Variants of a minibinder against a Rhodobacterales ASCH domain-containing protein

Target, an ASCH domain-containing protein from Rhodobacterales: MTDHNDNMEDLQVTYPGAGTFKLADTKGRVEHLNRLVAAKQKTATCLPWSEFENDQGALPQKGRCDIIANWDGSPAMVVRTLTVEKIKFRHVTPQLALAEGEDKDIEAWRKRTAKAFGTKGVLDRDTLLVFETFELVEDLSVR

Starting minibinder, 72 residues: MTLEELVRRNGLQLNEWSVTDAAGQERFYYLVANKRGRGTTVSSADRDVAEREAYRVALAMIERYERRRAAR

Folding the sequences together gives this model.
């Protein structure tokens, strides 16, 4: 599947101010998570507040469209941010946890999240997370 | 220092690709992202222009990281 991403210039016109992000830091994880977003199973993502603390231009903004990238950097999908919350790890609800699309329940979500953001699988329960929810606007793989 | 070395030394991510349209016009793209995958895509019909823009983006990201460290 080639050339589906040849409209990047049109995306900047259609979605002004859009940032680009990968959902993970390995190829297999990016491909997996992108499939979940495309299937509308993943409708949320989070990162520690420390990732945004001195770079607030990187924060998601409610109502803004952003581009989710393929592993190779090319655009895969456009999403629109619905909510942005700064919330303690221990206060994340089952609804938000399950919206990340990877976990069967909140306990599984806590374990995975602590492994990803914590030290030796432990994450301080008061760690602030920026939780964003979003909706799929366009799946660019079908252009 | 090359863009690739700057990015690698500072823990950033870099992707490069190009697209050729139906008229044969080529456009060169770079994604510069932090280690968590958030970043900026730049492009130009001139590869050297796109690369210089990517370099500028990478420097800006490094500067923000250094300000964060200095503020602690």

The site centred on target residues Thr20, Phe21 and Lys22, which met the binder's strands and its loop at positions 36 to 39. The strands also reached target Met8, Glu9 and the loop around Gly73, while the binder's second helix lay against target Asn54 and Asp55. All structures and binding changes here were computed, and none was measured. Each mutant was compared with its parent, the best design up to that point.

The predicted grip of the p.Arg36Tyr, p.Gly39Glu mutant on the target loosened greatly. In the parent, binder Arg36 packed against target Leu47 and formed a salt bridge with Glu51, while binder Gly39 hydrogen-bonded to target Thr20, backbone to backbone. The mutant could not be placed reliably. Losing the charge pair or crowding the backbone contact may have been responsible.

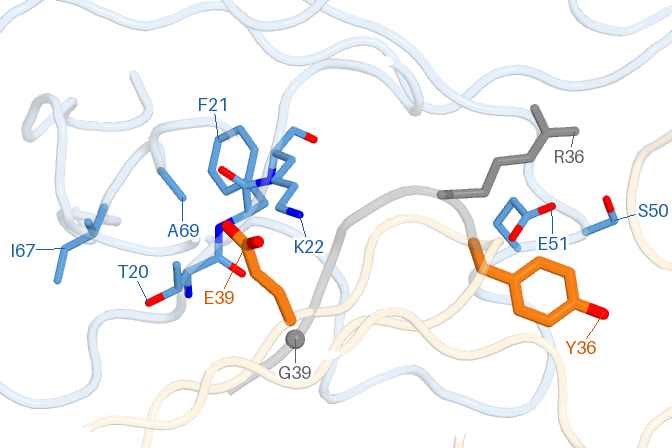
Binder p.Arg36Tyr and p.Gly39Glu overlaid on the parent's pose near target Thr20 and Glu51, with old side chains gray, new ones orange and target residues blue. In every panel, a dashed line is a polar contact in that particular model; some don't hold up in repeat predictions, and the text doesn't count them.

The p.Trp17Phe mutant was predicted to bind less tightly than the parent. Trp17, on the binder's first strand, had rested against target Gly73 and Ser74. The smaller ring may have covered that loop less well in this background, but no dependable structure was available to check this.

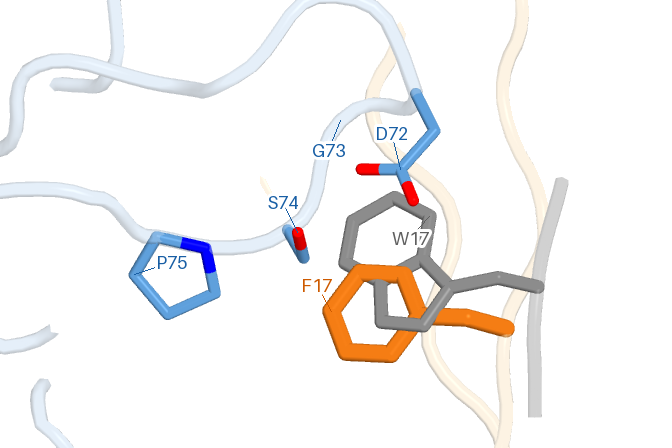
Binder p.Trp17Phe beside target Asp72, Gly73, Ser74 and Pro75.

Together, p.Trp17Tyr and p.Gly39Asn were expected to lower affinity sharply. They altered both the ring lying on target Gly73 and Ser74 and the glycine bonded to target Thr20, and the resulting binding mode was uncertain. Glycine permits close approaches and unusual backbone angles, which asparagine might not have reproduced.

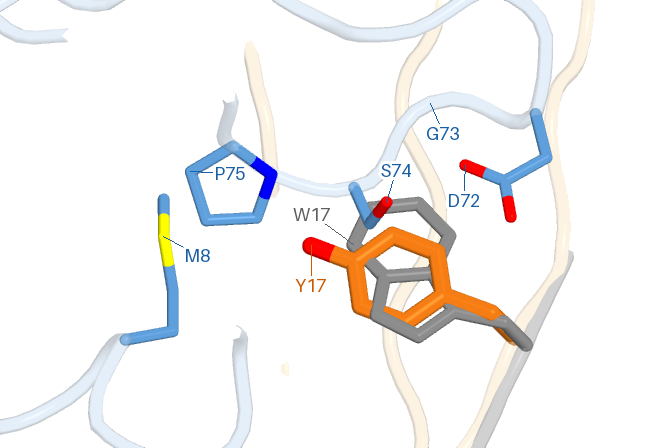
Binder p.Trp17Tyr overlaid on the parent's pose near target Met8, Gly73 and Ser74.

The p.Leu31Gln mutant lost much of its computed affinity. Leu31, on the binder's second strand, had packed against target Thr20, and the mutant had no well-defined placement. Glutamine's amide is costly to bury without hydrogen-bond partners, so the result suggested a need for nonpolar packing here.

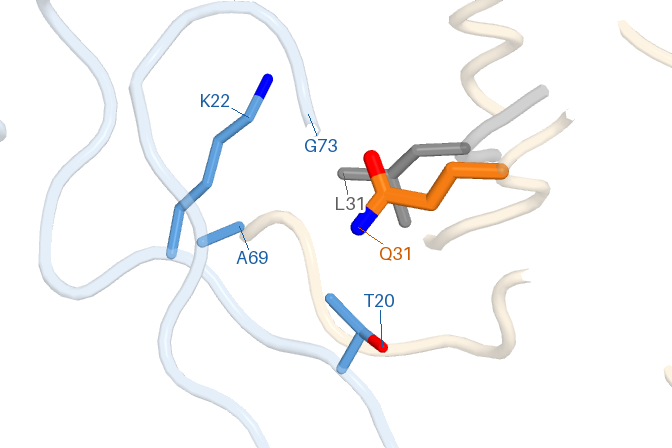
Binder p.Leu31Gln with target Thr20, Lys22, Ala69 and Gly73.

Following p.Leu31Tyr and p.Arg38Pro, predicted affinity fell far below the parent's. Besides the leucine on target Thr20, this removed binder Arg38, which had lain against target Phe21, Leu47 and Phe52 and paired with Glu132. The new contacts could not be established. Proline lacks arginine's reach and charge, and tyrosine may have been too bulky, but their effects were not separated.

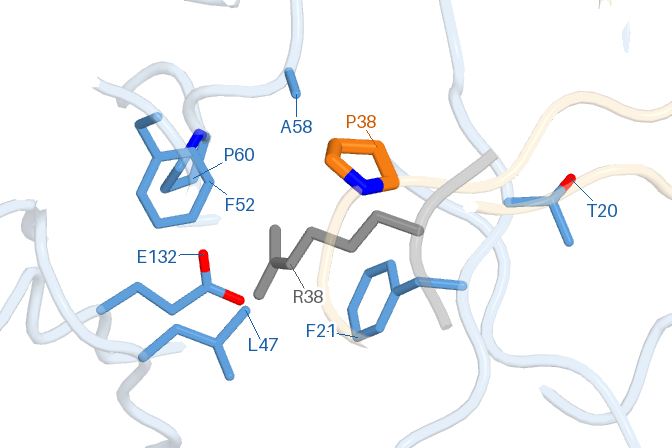
Binder p.Arg38Pro overlaid on the parent's pose among target Phe21, Leu47, Phe52 and Glu132.

Introduced into the parent, p.Arg68Leu produced essentially no change in modelled binding and was not kept. Both side chains, projecting from the binder's second helix, packed against target Asn54. Leucine apparently stood in for arginine's hydrocarbon stem, and the positive charge seemed dispensable.

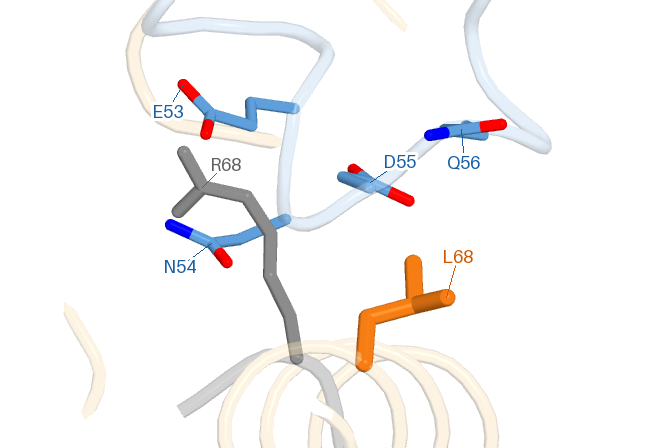
Binder p.Arg68Leu near target Asn54 and Asp55, with the parent overlaid on the mutant's pose.

With p.Arg38Tyr, the binder's computed hold on the target weakened severely. Arginine had combined packing on target Phe21, Leu47 and Phe52 with a salt bridge to target Glu132, whereas tyrosine yielded no trustworthy complex. An aromatic ring seemed insufficient even among these hydrophobic neighbours, probably because the position also called for flexibility and positive charge.

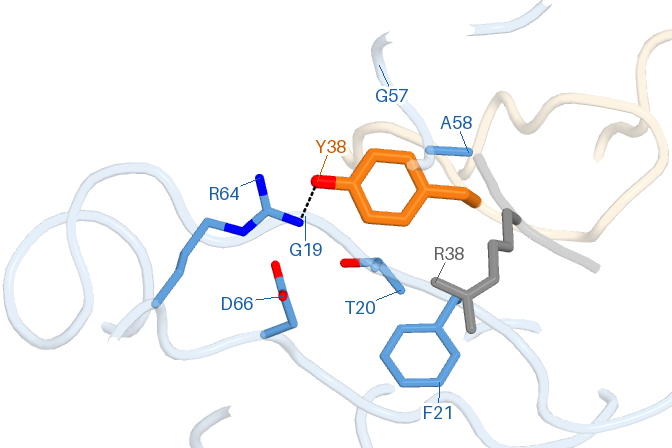
Binder p.Arg38Tyr with target Phe21, Ala58, Arg64 and Asp66.

On its own, p.Trp17Tyr gave a mutant predicted to bind less tightly than the parent. Tyrosine still lay on target Gly73 and Ser74, and target Glu9 gained packing from binder Tyr29 and a hydrogen bond from binder Ser43, so the contacts did not explain the loss. The drop was milder than when p.Gly39Asn accompanied it, which implicated the glycine replacement in that earlier result.

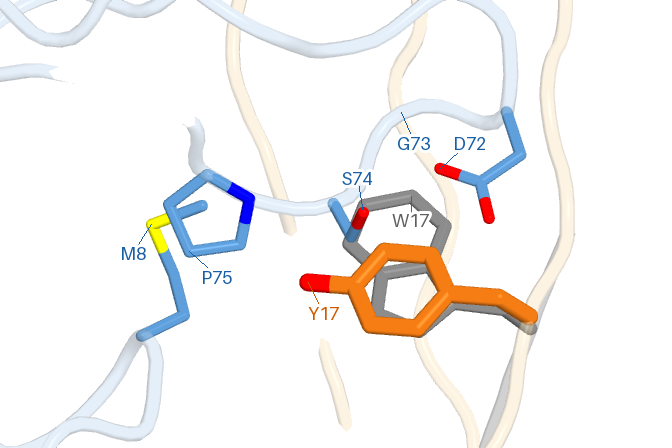
Binder p.Trp17Tyr beside target Met8, Gly73, Ser74 and Pro75.

The pair p.Gly39Tyr and p.Thr41Ser was expected to reduce affinity greatly. Binder Gly39 and Thr41 had both hydrogen-bonded to target Thr20, and Thr41, on the third strand, also touched target Met8. The mutant's position on the target was unresolved. A large ring could have forced the backbones apart, while serine lacked a methyl group that may have helped packing.

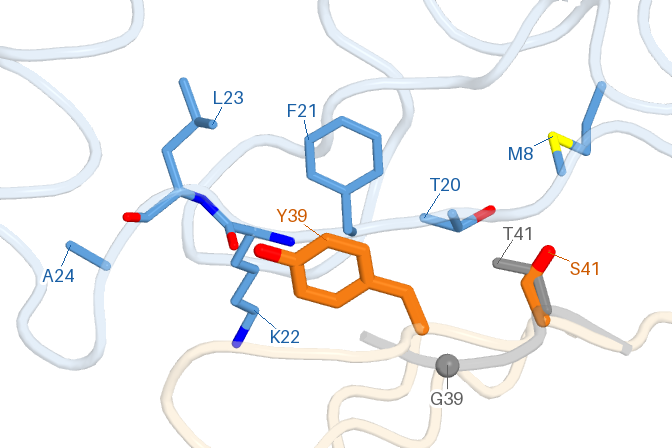
Binder p.Gly39Tyr and p.Thr41Ser overlaid on the parent's pose near target Met8, Thr20 and Phe21.

The p.Arg68Glu mutant gained a great deal of predicted affinity and became the parent. Glutamate kept the packing against target Asn54, extended it to Asp55 and hydrogen-bonded to the target backbone at Asp55 and Gln56. Meanwhile, binder Arg64 lost its salt bridge to target Asp55, and binder Tyr29 its contact with target Met8. Since leucine had removed the positive charge without benefit, the gain probably came from the new hydrogen bonds, for which a carboxylate is a good acceptor.

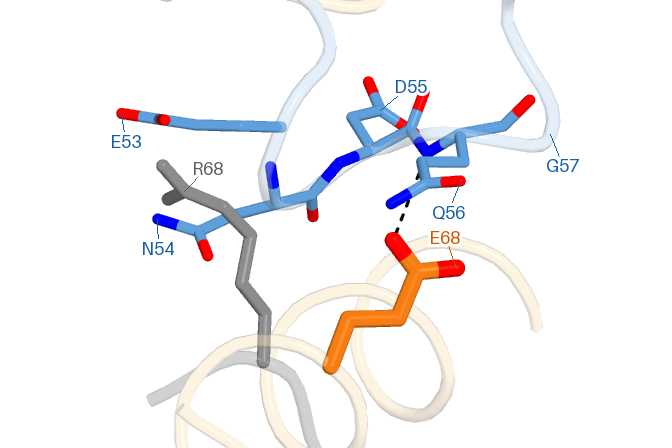
Binder p.Arg68Glu near target Asn54, Asp55 and Gln56, with the previous binder overlaid on the mutant's pose.

Modelled affinity after p.Gln13Glu and p.Gly39Ser decreased steeply relative to the new parent. Binder Gln13 had only grazed target Lys22, whereas Gly39 still held its backbone bond to target Thr20. No reliable arrangement emerged for the mutant. Even a small side chain at binder position 39 may have been too much, although the added glutamate could have contributed.

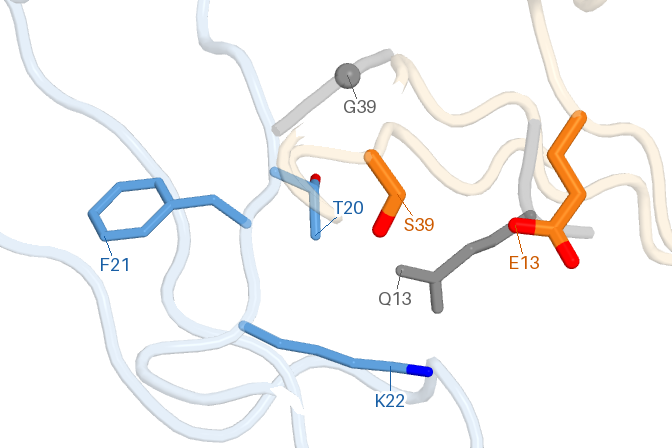
Binder p.Gly39Ser and p.Gln13Glu with target Thr20, Phe21 and Lys22.

Added to the parent, p.Val19Gln and p.Ser43Gly produced a gain in predicted binding, and both were carried forward. Neither original residue had made a persistent target contact. Gln19 now packed against target Asn7, and Gly43 lightly brushed target Glu9. Binder Arg27 gained a salt bridge to that glutamate, binder Tyr29 returned to target Met8, and binder Asn15 bonded to the target backbone at Trp71 in place of Asp72. Glutamine's longer reach plausibly helped, but neither mutation was tested alone.

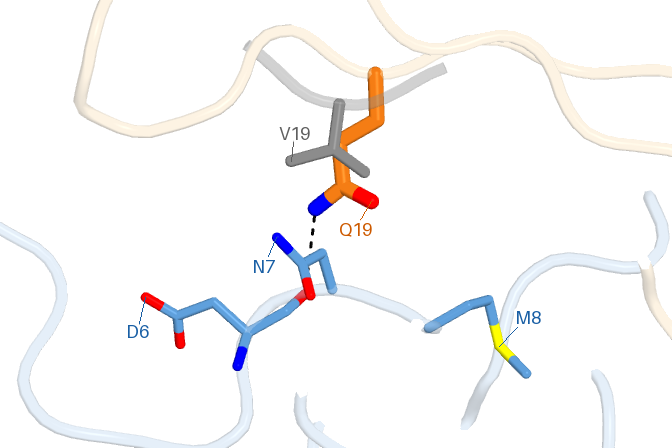
Binder p.Val19Gln beside target Asp6, Asn7 and Met8.

The modelled grip of the p.Arg69Met, p.Arg72Leu mutant loosened. Both binder positions packed against target Asn54 before and after, but Leu72 could not retain arginine's salt bridge to target Glu53 or its hydrogen bond to Asn54. Hydrophobic side chains seemed a poorer match for this polar loop.

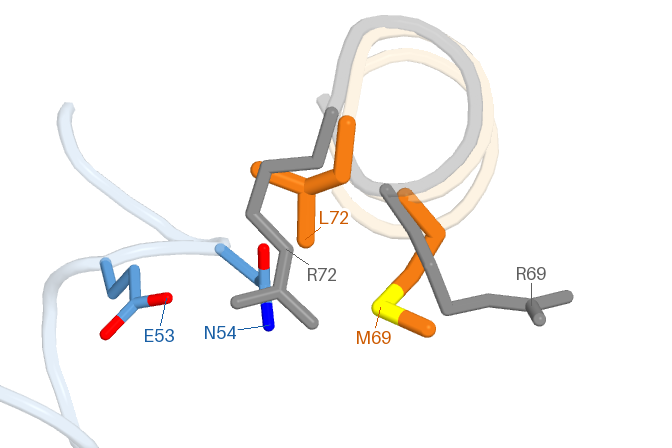
Binder p.Arg69Met and p.Arg72Leu with target Glu53 and Asn54.

The p.Trp17Phe, p.Asn34Arg mutant was computed to bind more tightly than the parent and replaced it. Binder Arg34 packed against target Asp55 and formed a salt bridge where asparagine had offered a hydrogen bond. Phe17 kept tryptophan's contacts with target Gly73, Ser74 and Pro75 and added Met8, whose backbone also gained a bond with binder Gln19.

The binder loop's contacts shifted too. Its Arg36 left target Glu51 for Ala24 and the Leu23 backbone, its Gly37 lost a backbone bond to target Lys22, and its Arg38 left target Phe52. Because p.Trp17Phe alone had been unfavourable, the new charge pair was a plausible source of the gain, though phenylalanine may have behaved differently in this later parent.

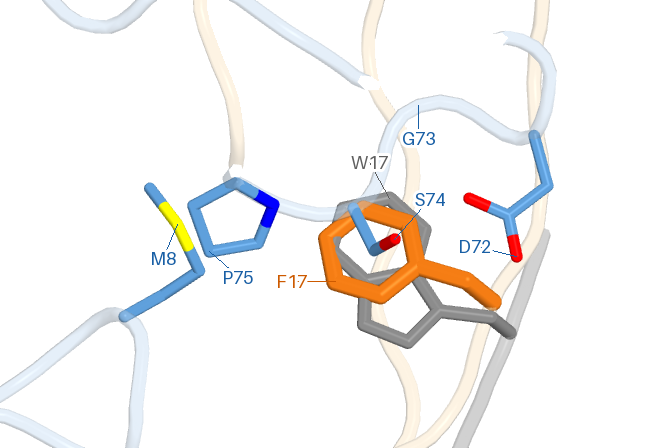
Binder p.Trp17Phe with target Met8, Gly73, Ser74 and Pro75.

Combining p.Arg69Lys with p.Arg72Glu was expected to leave affinity about the same, and the parent was retained. Lysine preserved the packing on target Asn54. At binder position 72, arginine's contact with target Glu53 gave way to two neighbouring negative charges. The end of the chain may have been mobile and solvated enough to tolerate this.

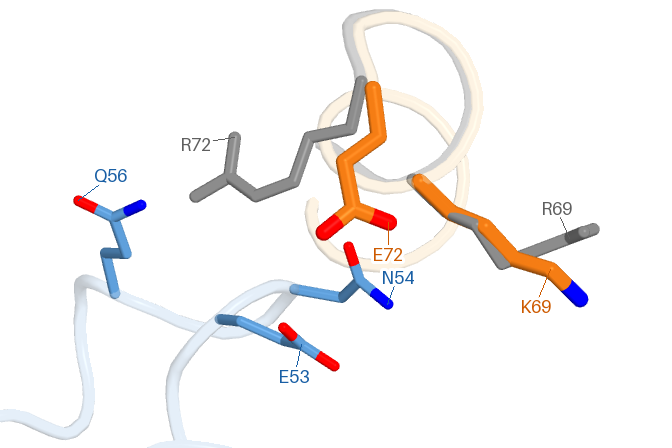
Binder p.Arg69Lys and p.Arg72Glu near target Glu53, Asn54 and Gln56.

The p.Arg27Asp, p.Glu68Asn mutant roughly kept the parent's predicted affinity and was not adopted. Binder Asp27 put a like charge beside target Glu9 in place of a salt bridge. Binder Tyr29 also lost Glu9, and Phe17 lost target Met8, while Thr41 gained a hydrogen bond to target Thr20. Asn68 gave up glutamate's bonds to target Asp55 and Gln56, but still packed on target Asn54 and now bonded to its backbone. This suggested that backbone hydrogen bonding mattered more than negative charge at position 68, although the two mutations could have offset each other.

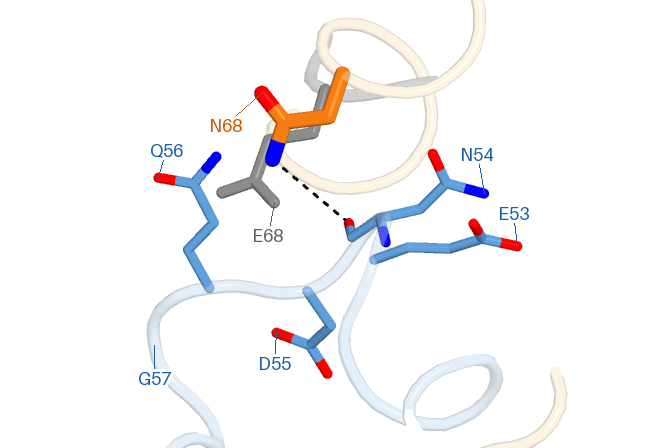
Binder p.Glu68Asn beside target Asn54, Asp55 and Gln56.

Following p.Gln19Ile and p.Arg38Asp, computed affinity dropped far below the parent's. Ile19 only skimmed the target, losing glutamine's bonds to the target backbone at Asp6 and Met8. In this parent, binder Arg38 had packed against target Gly19, Phe21, Ala58 and Pro60, bonded to the Ala58 backbone and formed salt bridges with Asp66 and Glu132. Aspartate retained Gly19 and Ala58 and paired with the target's Arg64, but sat near the negative Asp66. Among other shifts, binder Arg36 lost its packing on target Ala24 and Asp25. The charge reversal was a likely cause, though the lost glutamine bonds may have added to it.

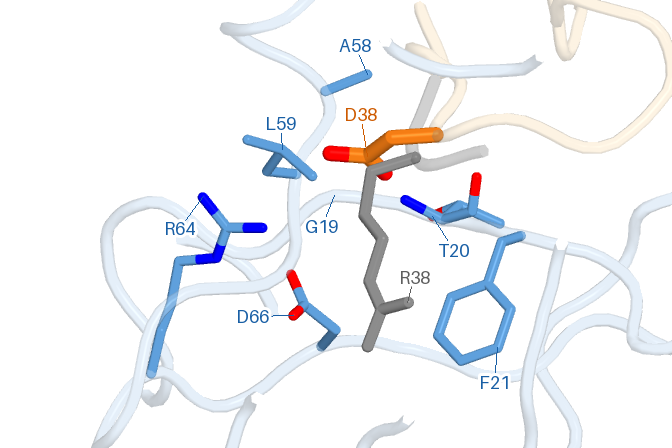
Binder p.Arg38Asp among target Gly19, Phe21, Ala58, Arg64 and Asp66.

The best design overall carried p.Trp17Phe, p.Val19Gln, p.Asn34Arg, p.Ser43Gly and p.Arg68Glu. Its interface was modelled with confidence, and it was predicted to bind far better than the starting design.

Final sequence: MTLEELVRRNGLQLNEFSQTDAAGQERFYYLVARKRGRGTTVGSADRDVAEREAYRVALAMIERYERERAAR

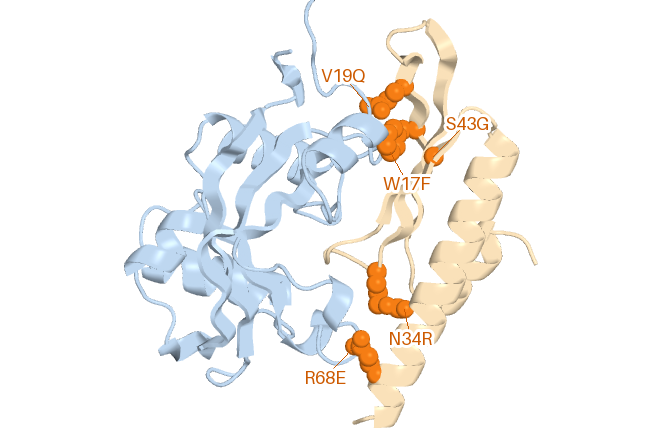
The whole final complex, with the target pale blue, the binder pale orange and side chains that differ from the start as orange spheres.

At the centre of the site, the predictions favoured a binder with a long, positive Arg38 reaching target Phe21, Asp66 and Glu132, a nonpolar Leu31 on target Thr20, and Gly39 pairing with that threonine's backbone. Every mutant that altered one of these fared far worse, although Gly39 was never changed alone. The choices to avoid were an aromatic residue at binder position 38, a polar amide at 31, and probably proline or an acid at 38 and any side chain at 39.

Around that centre, the predictions most clearly favoured a polar residue at binder position 68, such as glutamate, able to hydrogen-bond to the target backbone from Asn54 to Gln56. Paired mutations supported arginine at 34 facing target Asp55, and glutamine at 19 reaching target Asp6 to Met8, accompanied by glycine at 43. Binder position 17 covered the target's Gly73 loop with an aromatic ring, where tryptophan was preferred in single comparisons and phenylalanine was accepted alongside Arg34. Near target Glu53 and Asn54, the predictions favoured keeping binder positions 69 and 72 charged over making both hydrophobic.